# An antibody Fv against a HicB-like antitoxin

The starting design was an antibody Fv modelled against a bacterial HicB-like antitoxin domain-containing protein.

Target sequence: MKTTNYIAFLYKDEDSDAYNIVIPDIEGAFSYGDNFEHAVEMAKELLEISIDDPNNLPIAHQLKYFTSQKLEELDIPKDSIPQIIEYKQKAKKRITVNLHISALNAIDEYMGKNGLKNRSAFLEDSALLRLSSN

Starting design: VH: EVQLVESGGGLVQPGRSLRLSCAASGFTFSDYYMHWVRQAPGKGLEWVSGISASSSITDYADSVKGRFTISRDNAKNSLYLQMNSLRAEDTALYYCAKDDNAGVGLYWYMAYWGQGTLVTVSS VL: DIQMTQSPSSLSASVGDRVTITCRASQSSNNQLNWFQHKPGKAPKLLIYGASYLQSGVPSRFSGSGSGTDFTLTISSLQPEDFATYYCQQLNRDRRFTFGQGTKLEIK

Binder residues are marked HC (heavy chain) or LC (light chain), and numbering runs sequentially along each chain. All structures and changes in binding described here were computed, not measured.

The Fv sat across the target's strand residues Phe30, Ser31 and Tyr32 and the neighboring loops and helix. HC Tyr33, Ser52 and Ile57 gathered around target Tyr32, while HC Val104 and Leu106 reached the helix at Met42 and Ile49. LC Leu91 and Arg93 rested against target Phe30. Salt bridges joined HC Lys65 to target Asp15 and LC Arg95 to target Asp13, whereas HC Asp59 and LC Asp94 lay near target aspartates of like charge.

## Round 1: LC Arg95His

The model indicated that LC Arg95His weakened the interface. The arginine, in CDR-L3, had formed a salt bridge with target Asp13 and a hydrogen bond to target Asn20. With histidine, the Fv could not be placed reliably. Histidine is shorter and mostly uncharged at neutral pH, so it probably could not replace those links.

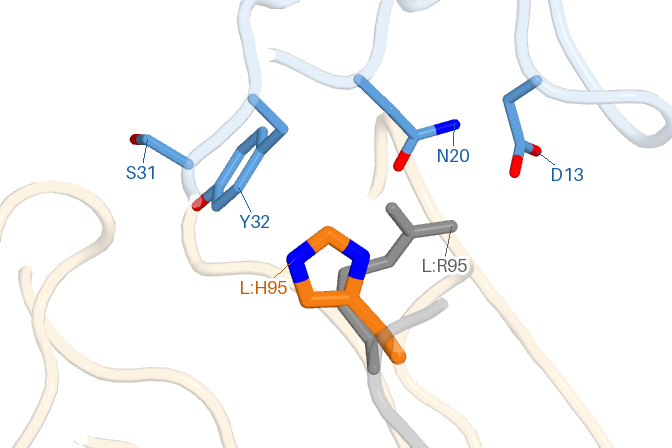
LC Arg95His near target Asp13 and Asn20, with the old side chain in gray, the new one in orange and the target's residues in blue. In every panel, a dashed line is a polar contact in that particular model; the discussion ignores those that don't recur across predictions.

## Round 2: LC Arg95Ser

The predicted effect of LC Arg95Ser on binding was strongly unfavorable. Again no dependable pose emerged. Serine can form hydrogen bonds but has neither arginine's reach nor its charge. Both replacements suggested that target Asp13 and Asn20 called for a long, positive partner, and the starting design remained the running best.

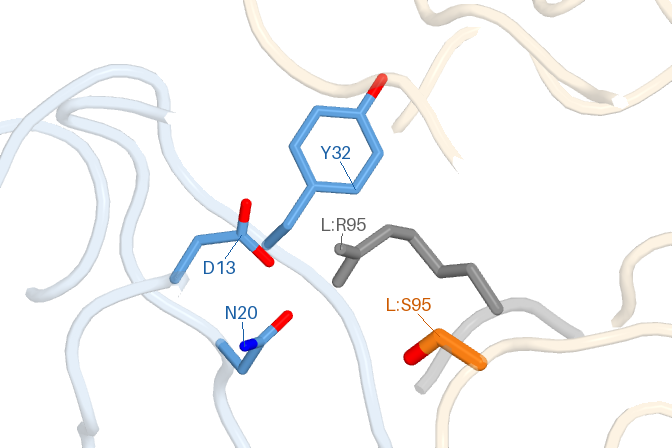
LC Arg95Ser laid onto the earlier design's pose, beside target Asp13, Asn20 and Tyr32.

## Round 3: HC Tyr107His and LC Asn30Arg

Together, HC Tyr107His and LC Asn30Arg were expected to leave affinity about the same. Neither residue at HC 107, in CDR-H3, held a steady contact. In CDR-L1, LC Asn30 had lain against target Glu27; the arginine instead met target Pro24 and Phe30 and hydrogen-bonded to the Pro24 backbone. Meanwhile LC Leu91 lost target Phe30. Gains and losses may have cancelled, and the pair was not kept.

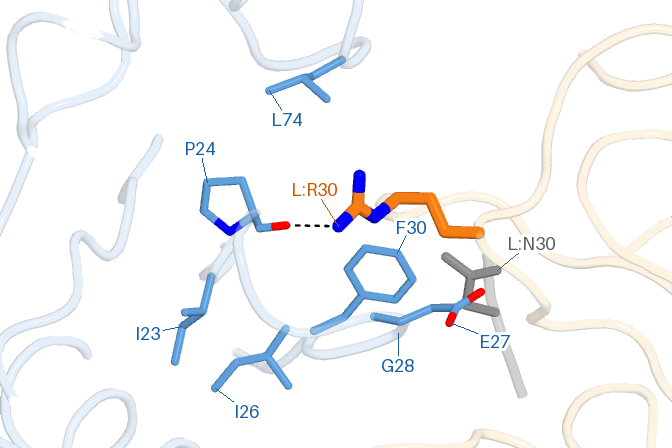
LC Asn30Arg among target Pro24, Glu27 and Phe30.

## Round 4: HC Ser54Gly and HC Leu106Val

In the calculation, HC Ser54Gly with HC Leu106Val appeared neutral for binding. Glycine removed a CDR-H2 hydrogen bond to target Asp34. The pose shifted, and valine touched target Leu46 as well as Ile49, which the leucine had already reached. A smaller aliphatic side chain thus seemed acceptable against this nonpolar stretch of helix. Neither substitution was retained.

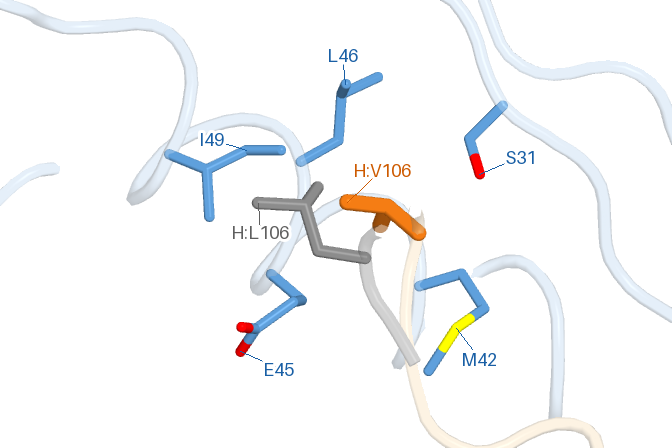
HC Leu106Val near target Leu46 and Ile49, with the old binder laid onto the new pose.

## Round 5: LC Arg93Leu

With LC Arg93Leu, the binder was predicted to grip the target less well. This CDR-L3 arginine had lain against target Val22 and Phe30 while hydrogen-bonding to the backbone of Leu74. The leucine variant had no trustworthy pose and was dropped. Leucine offers nonpolar surface but no side-chain donor, so the site plausibly needed arginine's combination of length and hydrogen bonding.

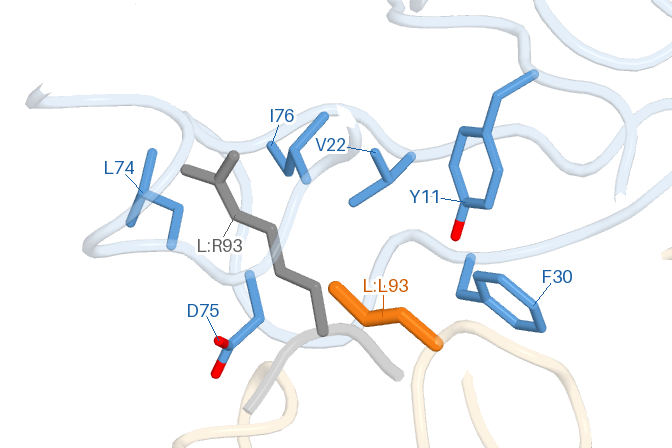
LC Arg93Leu beside target Val22, Phe30 and Leu74.

## Round 6: HC Ser56Leu, LC Tyr53Met and LC Arg93Val

The model had HC Ser56Leu, LC Tyr53Met and LC Arg93Val greatly weakening the interface, with no reliable placement of the Fv. HC Ser56 had hydrogen-bonded to target Asp34 and, through its backbone, to Ser16; LC Tyr53 had only grazed target Asp52. Losing the serine hydroxyl and the arginine together was a likely cause, although the effects could not be separated. The running best was unchanged.

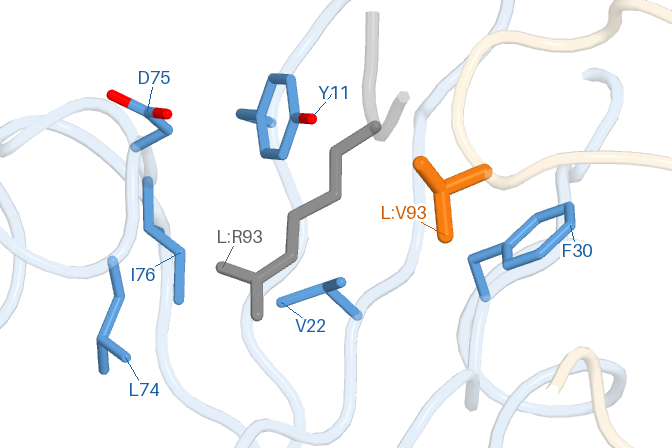
LC Arg93Val near target Val22, Phe30 and Leu74.

## Round 7: HC Ala53Gly, LC Asn30Arg and LC Asp94Asn

The computed effect of HC Ala53Gly, LC Asn30Arg and LC Asp94Asn on binding was favorable, and all three entered the running best. HC 53 only brushed target Tyr32, before and after. LC Arg30 exchanged the old contact with target Glu27 for one with Gly28 and a hydrogen bond to the Ile26 backbone. LC Asp94 had faced target Asp75, whereas the neutral asparagine hydrogen-bonded to target Tyr11, as LC Arg93 now did too.

Relief of charge repulsion was a reasonable explanation, particularly since LC Asn30Arg had brought no net gain in round 3, but no variant tested it alone.

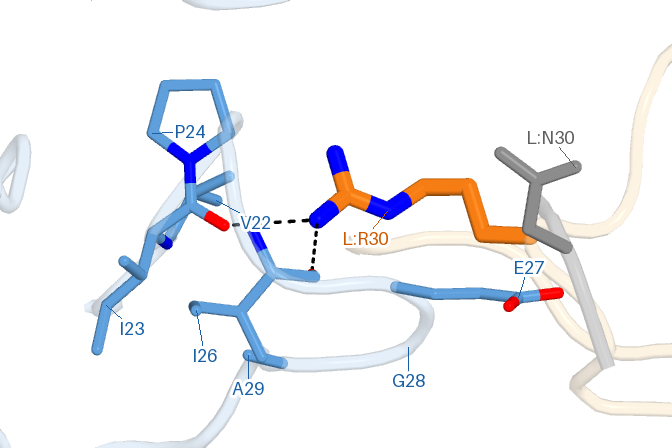
LC Asn30Arg beside target Ile26, Glu27 and Gly28.

## Round 8: HC Gly103Tyr and HC Tyr107His

HC Gly103Tyr and HC Tyr107His were expected to raise affinity substantially, and both were carried forward. HC Gly103 had offered only a backbone hydrogen bond to target Ser31. Tyrosine kept that bond, settled against target Tyr32, Asp34, His38 and Met42, and hydrogen-bonded to Asp34. HC His107 made only glancing contact with target Gly28.

An aromatic ring with a polar tip suits such a partly nonpolar, partly charged patch. The contacts pointed toward HC Tyr103, though the gain belonged to the pair.

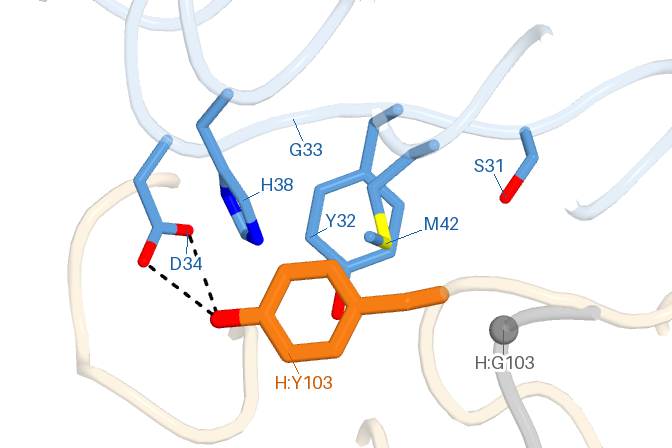
HC Gly103Tyr among target Ser31, Tyr32, Asp34, His38 and Met42.

## Round 9: HC Tyr109Arg

In the prediction, HC Tyr109Arg appeared to boost binding, and it joined the running best. Neither side chain made steady contact with the target, so direct interactions did not explain the result. Elsewhere, HC Asn101 gained a hydrogen bond to the target Phe30 backbone and HC Leu106 reached target Ala29 and Leu46, while LC Arg30 lost a bond to target Tyr11. The arginine may have adjusted CDR-H3 or complemented the acidic target from a distance.

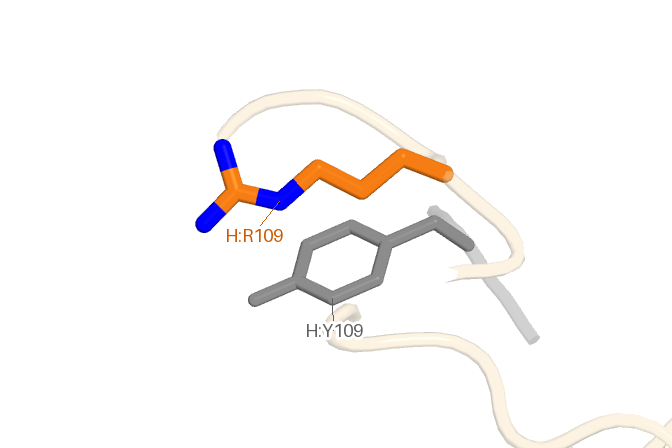
HC Tyr109Arg, with no target residue near enough to be drawn.

## Round 10: HC Ser56His, HC Trp108Gly and LC Arg93Lys

With HC Ser56His, HC Trp108Gly and LC Arg93Lys, the modelled grip was far poorer. No credible pose was found, and the set was discarded. HC Trp108 had covered target Phe30 and Tyr32 and hydrogen-bonded to the Phe30 backbone. LC Arg93 had by now lain along target Tyr11, Asp75 and Pro77, and HC Ser56 had still held target Asp34. Lysine preserved the charge, but with a large ring removed and a serine enlarged as well, its own effect remained unknown.

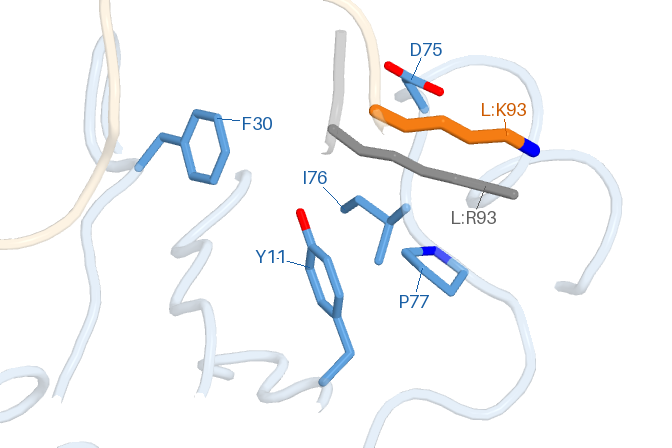
LC Arg93Lys laid onto the earlier design's pose, near target Tyr11, Asp75 and Pro77.

## Round 11: HC Val104Gly

According to the model, HC Val104Gly sharply weakened the interface, and it was not kept. Valine had rested against Glu45 and Ile49 on the target helix. Glycine instead made a backbone hydrogen bond to target Ser31 in a shifted pose, which lost the salt bridge from HC Lys65 to target Asp15 and the bond from HC Asn101 to target Phe30. The branched side chain probably both covered the helix and restrained CDR-H3.

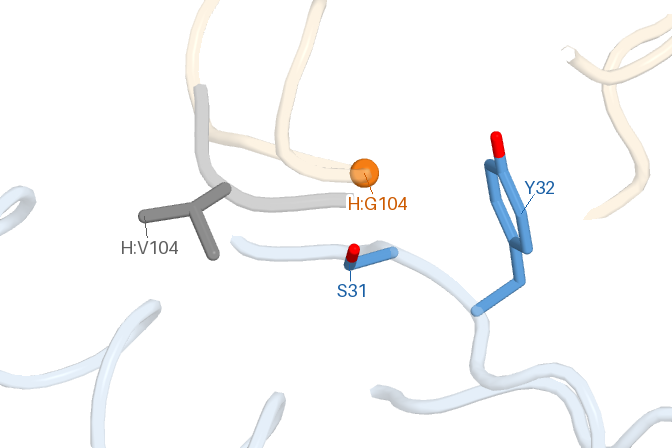
HC Val104Gly near target Ser31 and Tyr32, with the old binder laid onto the new pose.

## Round 12: HC Ser54Arg and HC His107Tyr

The predicted effect of HC Ser54Arg with HC His107Tyr on binding was essentially nil. Arginine turned the hydrogen bond with target Asp34 into a salt bridge. HC His107 now lay against target Glu27 and Gly28, with a main-chain bond to Gly28; tyrosine preserved these contacts and added a hydrogen bond to Glu27. However, LC Gln27 and Ser28 lost their bonds to target Asp75 and Glu73, perhaps offsetting the gains. The running best stood.

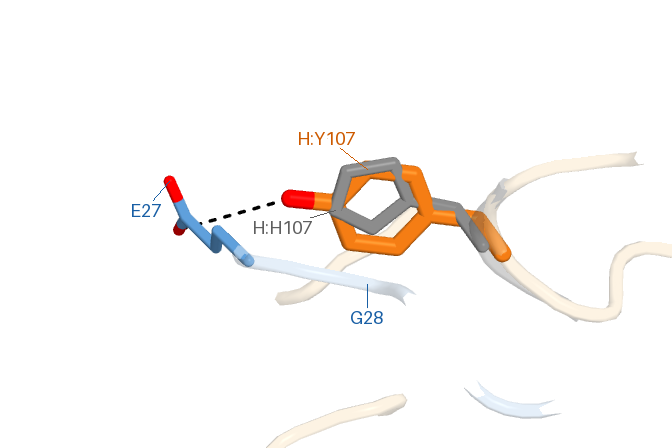
HC His107Tyr beside target Glu27 and Gly28.

## Round 13: HC Trp108Lys, LC Ser29Tyr and LC Arg93Phe

HC Trp108Lys, LC Ser29Tyr and LC Arg93Phe were expected to lower affinity markedly, and none was retained. Lysine kept no steady contact where tryptophan had spanned target Phe30 and Tyr32. LC Phe93 touched only target Asp75, giving up Tyr11 and Pro77. LC Tyr29 also leaned on Asp75, which serine had merely skimmed. The set withdrew a ring from an aromatic surface and crowded rings around a carboxylate, and either mismatch could have contributed.

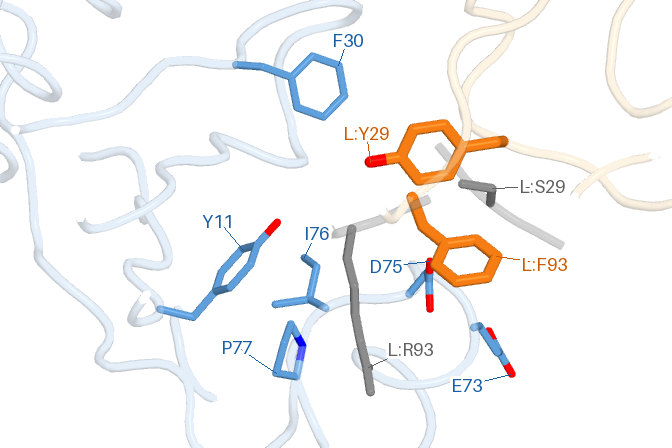
LC Arg93Phe and LC Ser29Tyr near target Tyr11, Glu73, Asp75 and Pro77.

## Round 14: HC Ile57Asn and LC Leu91Ile

In the calculation, HC Ile57Asn with LC Leu91Ile appeared to compromise binding severely, so the pair was dropped. HC Asn57 stayed against target Ala18 and gained a hydrogen bond to Ser16, but lost isoleucine's contact with Tyr32. LC Ile91 scarcely reached target Phe30, against which leucine had fitted. Both substitutions uncovered aromatic side chains, and the new polar link apparently did not compensate.

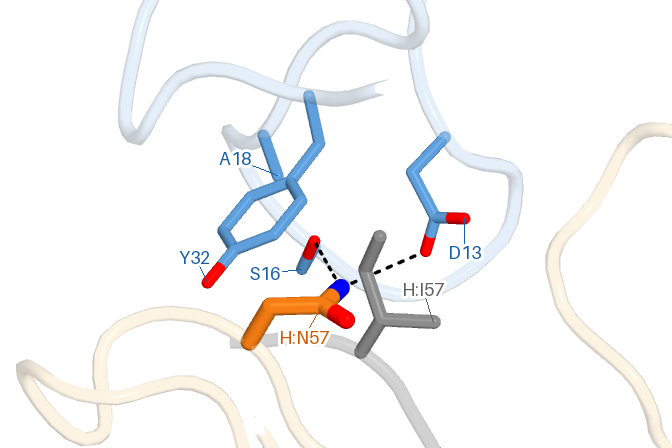
HC Ile57Asn among target Ser16, Ala18 and Tyr32.

## Round 15: HC Tyr103Trp and LC Arg30Tyr

With HC Tyr103Trp and LC Arg30Tyr, the binder was predicted to hold the target much less firmly, and neither was adopted. Tryptophan retained only target His38 from the tyrosine's broad footprint, losing the bonds to Ser31 and Asp34. LC Arg30 had by then hydrogen-bonded to the backbones of target Leu74 and Asp75; tyrosine kept the Leu74 bond and traded contact with Val22 for Phe30. An ill-fitting indole and the loss of positive charge were both plausible causes.

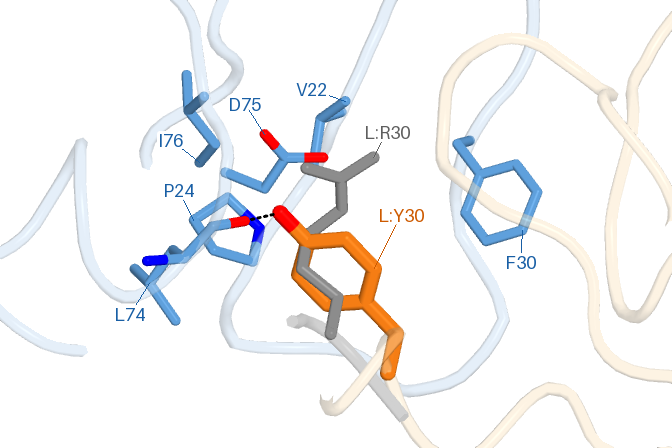
LC Arg30Tyr near target Val22, Phe30, Leu74 and Asp75.

## The final design

The best design overall came from round 9. It carried HC Ala53Gly, Gly103Tyr, Tyr107His and Tyr109Arg, together with LC Asn30Arg and Asp94Asn. It had a confidently modelled interface and was predicted to bind far better than the start.

Final design: VH: EVQLVESGGGLVQPGRSLRLSCAASGFTFSDYYMHWVRQAPGKGLEWVSGISGSSSITDYADSVKGRFTISRDNAKNSLYLQMNSLRAEDTALYYCAKDDNAYVGLHWRMAYWGQGTLVTVSS VL: DIQMTQSPSSLSASVGDRVTITCRASQSSRNQLNWFQHKPGKAPKLLIYGASYLQSGVPSRFSGSGSGTDFTLTISSLQPEDFATYYCQQLNRNRRFTFGQGTKLEIK

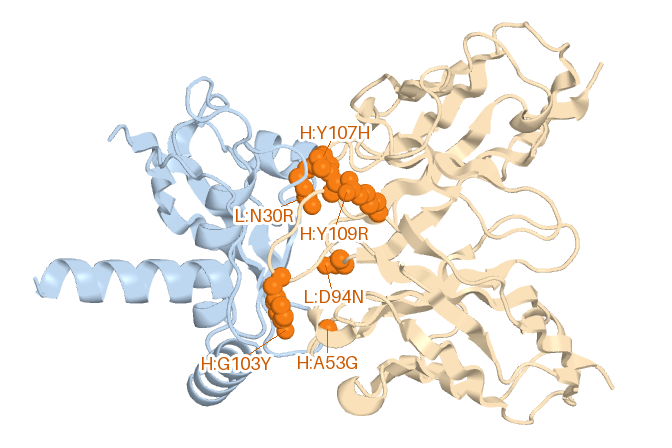
The final complex, with the target in pale blue, the binder in pale orange and side chains that differ from the start as orange spheres.

## What this target wants from a binder

The predictions favored nonpolar cover for target Phe30 and Tyr32, supplied by HC Trp108, HC Ile57 and LC Leu91. Toward the helix, they favored tyrosine at HC 103 and aliphatic side chains at HC 104 and 106. The acidic loops were best met by arginines at LC 30, 93 and 95, a neutral amide at LC 94 and a small hydroxyl at HC 56. Arginine at HC 109 helped without steady contact, while HC 54 and 107 seemed tolerant.

Single substitutions gave the firmest evidence for keeping LC Arg93, LC Arg95, HC Val104 and HC Arg109; the other preferences were inferred from combined changes. The predictions argued against shortening or neutralizing the CDR-L3 arginines, removing the side chain at HC 104, placing an acid opposite target Asp75, or trading a close nonpolar fit for an extra hydrogen bond.